# Binder design against a PRORP pentacotripeptide-repeat region

The target is the pentacotripeptide-repeat region of a PRORP domain-containing protein from fabids.

Target sequence: MVLNSMAEHGISPTMVHYACVVDLLGRTGHLNEGYDIIKNLPCKPSMSILESLLGACSAHGNVELAEKLCGMMIETDPEKAGPYVMLSNIYNASERWIDAGRVRSNLEGRELRKDPGFSALLVD

Starting binder: SKFDIPEDLIELLERYIEIFKDDPKIVEFAKELMDILKNKKLSKEEKLEALFKRLNEVVKDPSSSDILKEFAQGFIKIVKILEKIENQ

Co-folded model of the target and the binder:
């Protein structure tokens, strides 16, 4: 079956290249350059690419860029807890306690409605 | 904090070998590029020159598959991005 063979080779070298370079730029602290690549992608960025750069924002304390990335990730999948948890951690590391609390409260409200098992990740 | 362009490219190629493990032409090409980058007899500039030469040969070779050409073209773009950032 031709269709099965084609499905096995759905990996695009172009998108793999972009994902890997965004990860490298993030790890080396070139956050704005990584974001520029994401903004100029020919298609919607994957959650994986966004998560990679968001993690780098956490490591380098870049709150403003983290907020932009979290917004994009939440728009893509509002039920994912990861962006809220990461943003809360970034706010806490920057001593922005009120903002961290706001994000945590927002996440807890969503979790109580949809996934009670998730609340263990928010226990202080 | 700074790029080590030959070493950073080696790391990228190692990831590509895992990602493209079911495509032996890409894996073989990635290993060839890593050999250039690991050659201790070459300076950084000589490594990059040899790398670009080999990448362009593959892009221009009519016998290269479309996916291999796409891989090579994309890698050229990555190397140029890293060089631009390093020179800032």
């Amino acid at each position: 079956m031709v269709l099965n063979s084609m499905a096995e080779h759905g990996i695009s070298p172009t998108m793999v290249h972009y994902a890997c370079v965004v990860d490298l730029l993030g790890r080396t602290g070139h956050l704005n350059e990584g974001y520029d690549i994401i903004k100029n992608l020919p298609c919607k960025p994957s959650m994986s690419i966004l998560e990679s750069l968001l993690g780098a924002c956490s490591a380098h304390g870049n709150v403003e860029l983290a907020e932009k990335l979290c917004g994009m990730m939440i728009e893509t999948d509002p039920e994912k807890a990861g962006p809220y948890v990461m943003l809360s951690n970034i706010y806490n590391a920057s001593e922005r306690w009120i903002d961290a609390g706001r994000v945590r409260s927002n996440l807890e409200g969503r979790e109580l409605r949809k996934d009670p098992g998730f609340s263990a990740l928010l226990v202080d | 904090s700074k790029f080590d362009i030959p070493e950073d490219l080696i790391e990228l190629l190692e990831r590509y070998i895992e990602i493209f493990k079911d495509d032996p032409k890409i894996v073989e090409f990635a290993k060839e590029l890593m050999d250039i980058l690991k050659n201790k007899k070459l300076s950084k500039e000589e490594k990059l020159e040899a790398l670009f030469k080999r990448l362009n040969e593959v892009v221009k070779d009519p016998s290269s598959s479309d996916i291999l050409k796409e891989f090579a073209q994309g890698f050229i773009k990555i190397v140029k991005i890293l060089e631009k950032i390093e020179n800032q």

All structures and binding outcomes here are computed predictions, not measurements.

## The N-terminal loop and the two contact helices

Against the target, F3L with E45K makes for a better predicted binder than the starting design. In the binder's N-terminal loop, leucine keeps phenylalanine's packing on target T28 and H30 but gives up L25, while binder I19 gains contact with the target's own L3. Position 45, in helix 3, has no lasting target contact either way. The contacts do not clearly explain the gain, but both mutations carry forward in what is now the current lead.

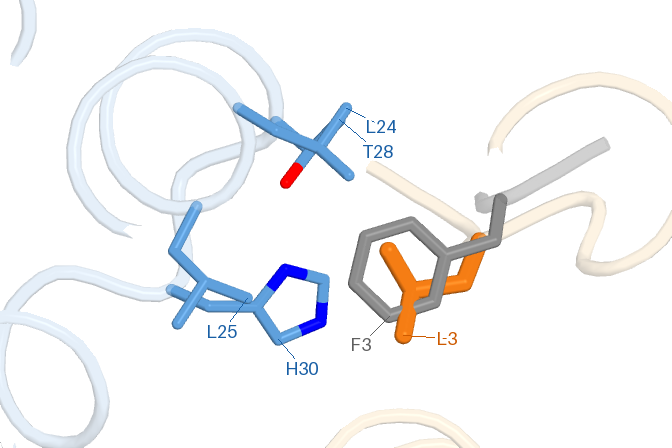
F3L beside target L24, L25, T28 and H30, with the old side chain gray, the new one orange and target residues blue. Dashes in these pictures mark polar contacts in a single prediction; the description keeps to bonds found in a majority of the models.

Computationally, the mutant carrying R15Y and I85H binds far less favorably than the current lead. In the lead, R15 of helix 1 packs on target C20 and forms a salt bridge with D23, while I85 of helix 4 rests against target L25, H30 and E33. Tyrosine lacks the charge and histidine is more polar than isoleucine, so either could be responsible. The mutant has no reliable pose to inspect.

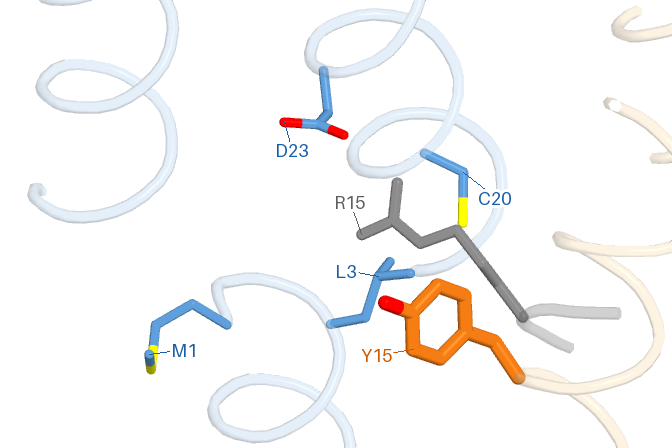
R15Y with target M1, L3, C20 and D23.

For E11D, E18K, I67N and F71V together, the predicted consequence is a loss of binding. Shortening binder E11 in helix 1 removes its salt bridge to target R27, a plausible cause. In helix 4, V71 keeps its contacts with target H17 and adds P13, which position 67 only grazes before and after. Binder position 18 loses just a faint touch on target N4.

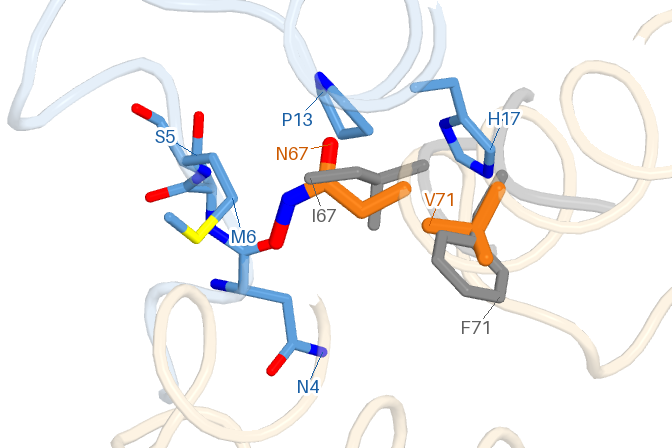
F71V and I67N with target N4, S5, M6, P13 and H17.

E18R, E70D, F71M and I85M make for a much worse predicted binder. The lead's E70, in helix 4, hydrogen-bonds to target S12 and T14, including the T14 backbone, and aspartate may be too short to do so. The mutant also replaces side chains that pack on target H17 and around L25. Without a dependable pose, the cause stays open.

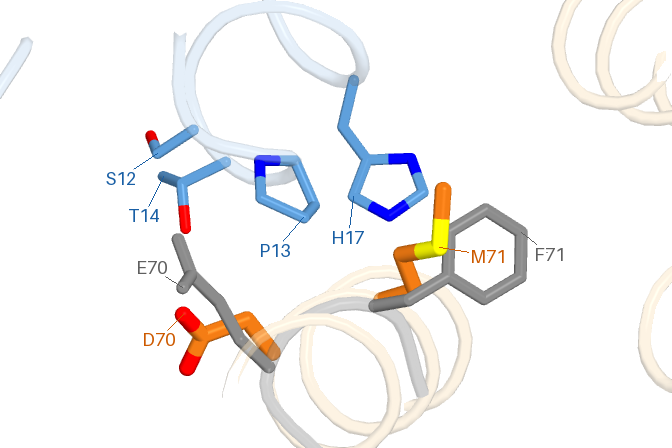
E70D and F71M laid onto the earlier pose, with target S12, P13, T14 and H17.

With L12R and G74R, modelled binding is far poorer than the lead's. Binder L12 sits on nonpolar target C20 and L24, and G74 in helix 4 just brushes target H17. Both sites seem ill suited to a long, charged side chain, though no trustworthy pose emerges to confirm it.

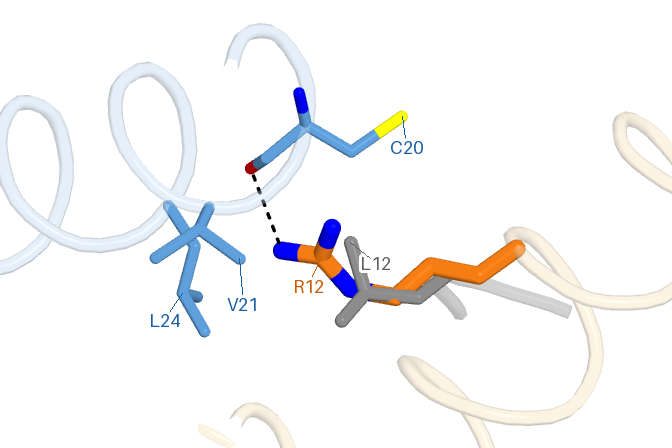
L12R with target C20, V21 and L24.

The combination of L3Y, F20A, E70D and I85M brings a predicted loss in binding. The binder adopts a different pose: Y3 and M85 make no lasting contact, A20 moves from target P13 and V16 to H30, and D70 trades the S12 and T14 hydrogen bonds for a faint touch on target R27. The original placement probably relies on some of these side chains.

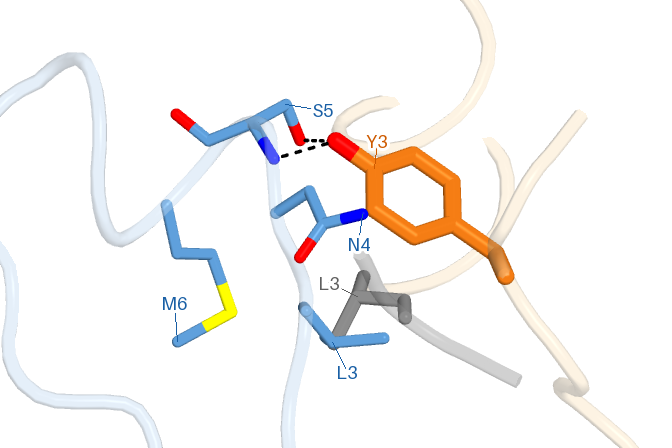
L3Y with target L3, N4, S5 and M6, the old binder laid onto the new pose.

## Around target H17, H30 and P13

Y16T with I78V makes for an essentially unchanged binder in the prediction. In helix 1, threonine gives up tyrosine's packing on target V16, H17 and C20 and its hydrogen bond to H17, only skimming that histidine. In helix 4, V78 still covers target H17 and V21. Neighboring contacts come and go, and the tyrosine appears dispensable despite all it touches. The lead stays as it is.

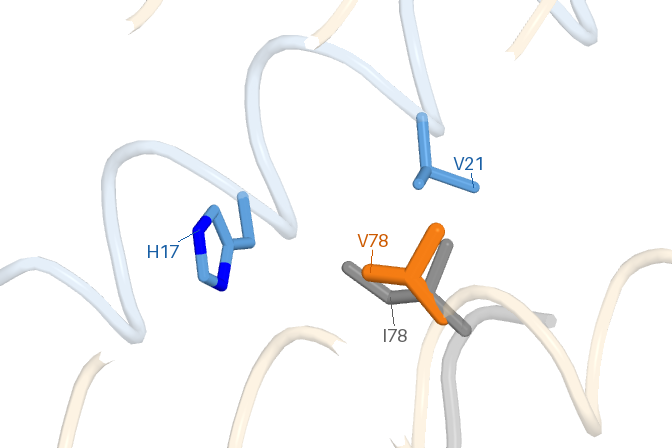
I78V with target H17 and V21.

Computationally, the mutant with L3Y and I85H binds much less favorably than the lead. Y3 loses target T28 and only grazes L25 and H30. H85 keeps target E33 but leaves L25 and H30, hydrogen-bonding to D36 instead. Both binder positions normally cover the patch around H30, and the new polar contact apparently cannot replace that packing.

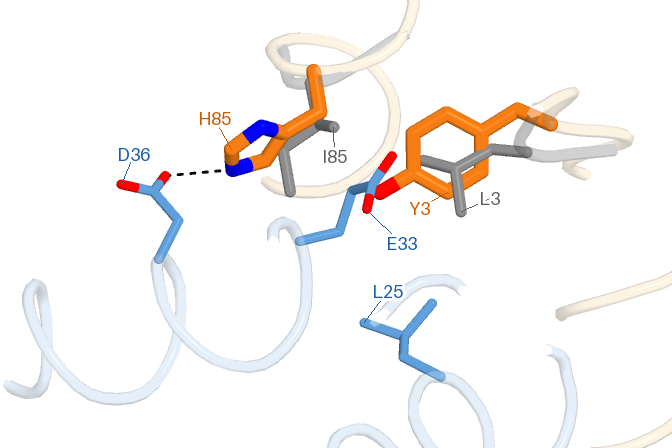
I85H and L3Y with target L25, E33 and D36, the old binder laid onto the new pose.

The expected effect of D8L, I19T, I67Y and E70S is weaker binding. L8 in helix 1 adds target L25 to its L24 contact, and Y67 packs more fully on target P13. However, S70 loses the hydrogen bonds to target S12 and T14, T19 loosens from target V16 and L3, and some packing elsewhere disappears. These losses seem to outweigh the added nonpolar contact.

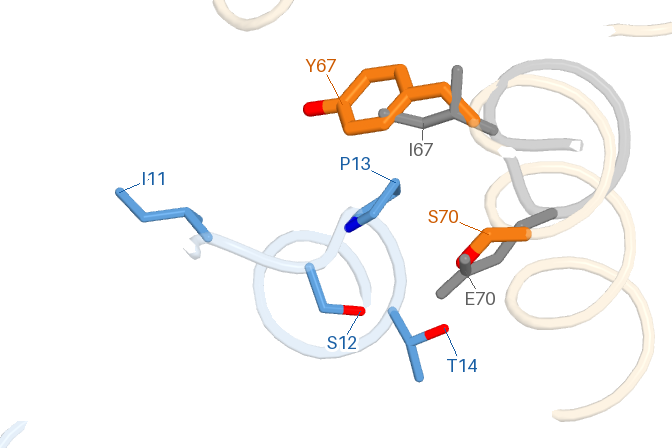
E70S and I67Y with target I11, S12, P13 and T14.

E18D with I67V leaves predicted binding about the same. Both residues are peripheral: binder position 18 loses a marginal contact with target N4, and valine brushes target P13 as isoleucine does. Binder F75 gains a backbone hydrogen bond to target H17, with no evident benefit. Neither mutation is kept.

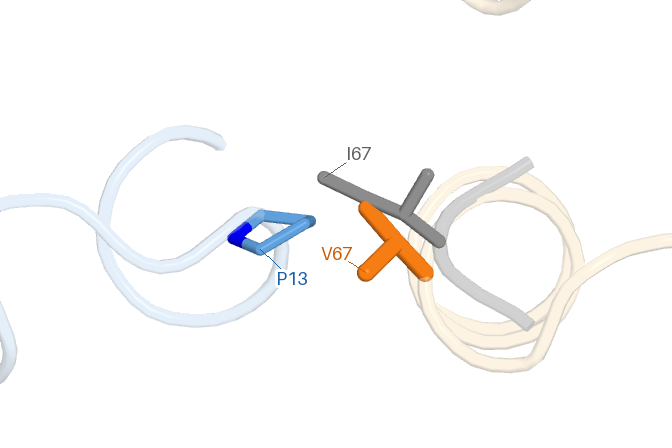
I67V with target P13.

## Helix 1 and its partners in the loop and helix 4

Computationally, D8T with E11D binds less favorably than the lead. T8 only skims target L24, where aspartate packs, and D11 lies against L24 instead of pairing with target R27. Binder L3, I19 and L82 also shed contacts. Both E11D mutants lose the salt bridge, which suggests that glutamate's extra length matters.

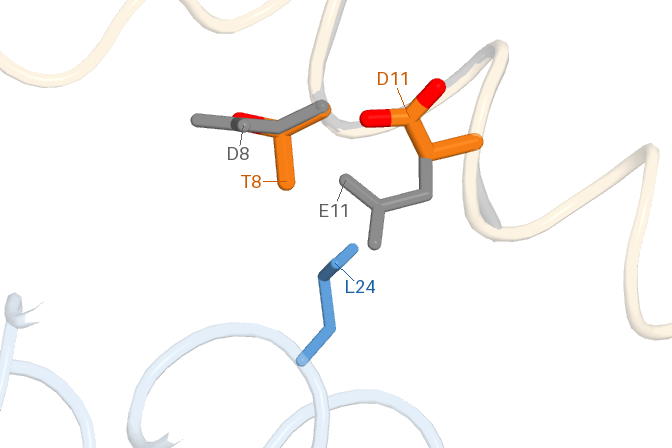
E11D and D8T with target L24, the old binder laid onto the new pose.

L3W, E11F, R15K and I81M together bring a predicted drop in binding. W3 adds target L25 to the loop's contacts, and M81 in helix 4 keeps target I37. F11 packs on target L24 and R27 but cannot form a salt bridge, while K15 retains target C20 and loses the bridge to D23. Nonpolar contact seems a poor substitute for these charge pairs.

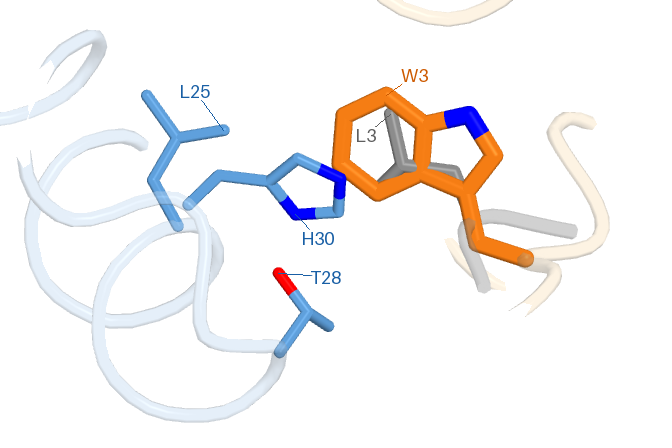
L3W with target L25, T28 and H30.

R15S with G74K makes for a far worse modelled binder. Serine gives up target C20 and D23, merely touching target L3. K74 packs on target H17, but binder F75 and I78 come off that histidine, and F71 loses its backbone hydrogen bond to it. The lysine may crowd out its neighbors, although its effect cannot be separated from losing R15.

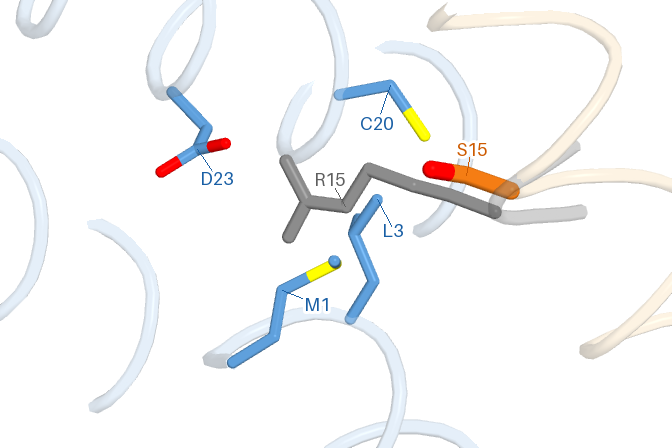
R15S with target M1, L3, C20 and D23.

## The surface around target V16 and H17

The mutant carrying E18M, F20Y, F75I and I81T is predicted to bind less well than the lead. Y20, in helix 1, leaves target P13 and only grazes V16. In helix 4, I75 loses target H17 and the smaller, polar T81 scarcely reaches target I37. M18 has no lasting contact. Thinner packing across these sites is the likely cause.

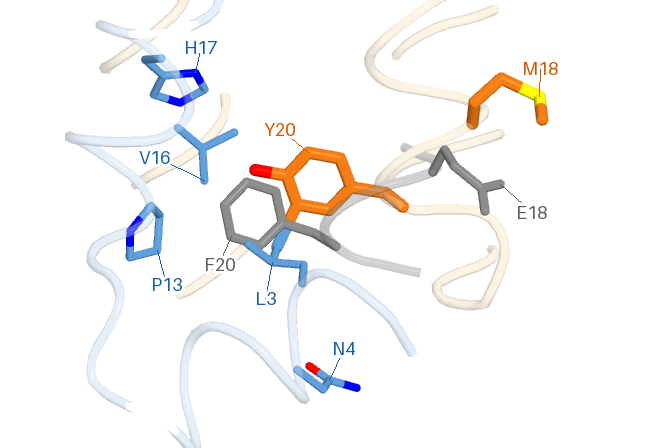
F20Y and E18M with target L3, N4, P13, V16 and H17.

For I19V, K25E, F71Y and Q73K, the computed result is a loss in binding. V19 keeps target V16 but no longer reaches target L3, while Y71 keeps the H17 contacts and adds target P13. Binder positions 25, in helix 2, and 73, in helix 4, stay clear of the target. These modest changes do not readily explain the result.

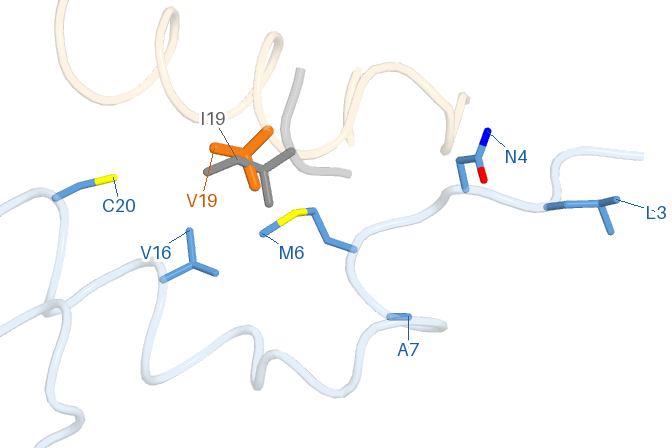
I19V with target L3, N4, M6, A7, V16 and C20.

Y16T, I67M, F71Y and G74S make for a better predicted binder than the lead. S74 packs on target T14 and H17 and hydrogen-bonds to H17, a bond that position 16 gives up on becoming threonine. M67 and Y71 both pack on target P13, though Y71 lacks the earlier backbone bond to H17. Binder L3 replaces L12 on target L24. A snugger fit of helix 4 may explain the gain, but no single mutation can be credited. All four carry forward.

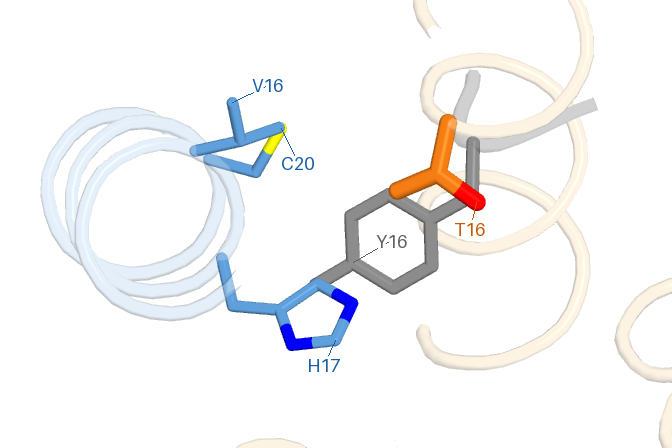
Y16T with target V16, H17 and C20.

## The whole interface

The best design overall carries F3L, Y16T, E45K, I67M, F71Y and G74S. It is predicted to bind better than the starting design, with a confidently modelled interface.

Final binder: SKLDIPEDLIELLERTIEIFKDDPKIVEFAKELMDILKNKKLSKKEKLEALFKRLNEVVKDPSSSDMLKEYAQSFIKIVKILEKIENQ

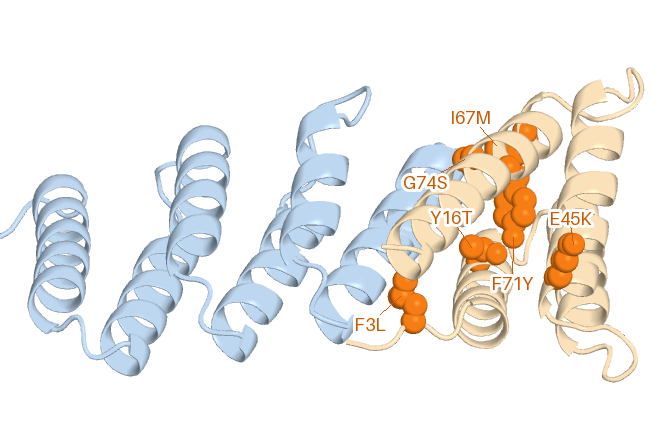
The final complex, with the target pale blue, the binder pale orange and side chains that differ from the start as orange spheres.

The predictions favor a binder that lays helices 1 and 4 along the target, combining nonpolar packing with well-placed polar groups. Because every mutant combines mutations, preferences at single positions are inferences.

In helix 1, the favored designs keep E11 and R15, which are long and charged enough to pair with target R27 and D23. Hydrophobic L12, I19 and F20 cover target C20, V16 and P13. Position 16 tolerates a small residue, and position 18 appears to matter little.

In helix 4, the predictions favor E70 for its hydrogen bonds to target S12 and T14, with M67 and Y71 packed on P13. Position 74 suits a small side chain, such as serine bonding to target H17, while F75 and I78 supply hydrophobic cover for that histidine. Aliphatic I81, L82 and I85, with the loop's L3, meet target I37, L24 and the patch around H30.

The predictions disfavor shortening E11 or E70, replacing R15, putting long basic residues at 12 or 74, and exchanging I85 for histidine or methionine. Tyrosine and tryptophan at binder position 3 likewise appear only in mutants predicted to bind worse.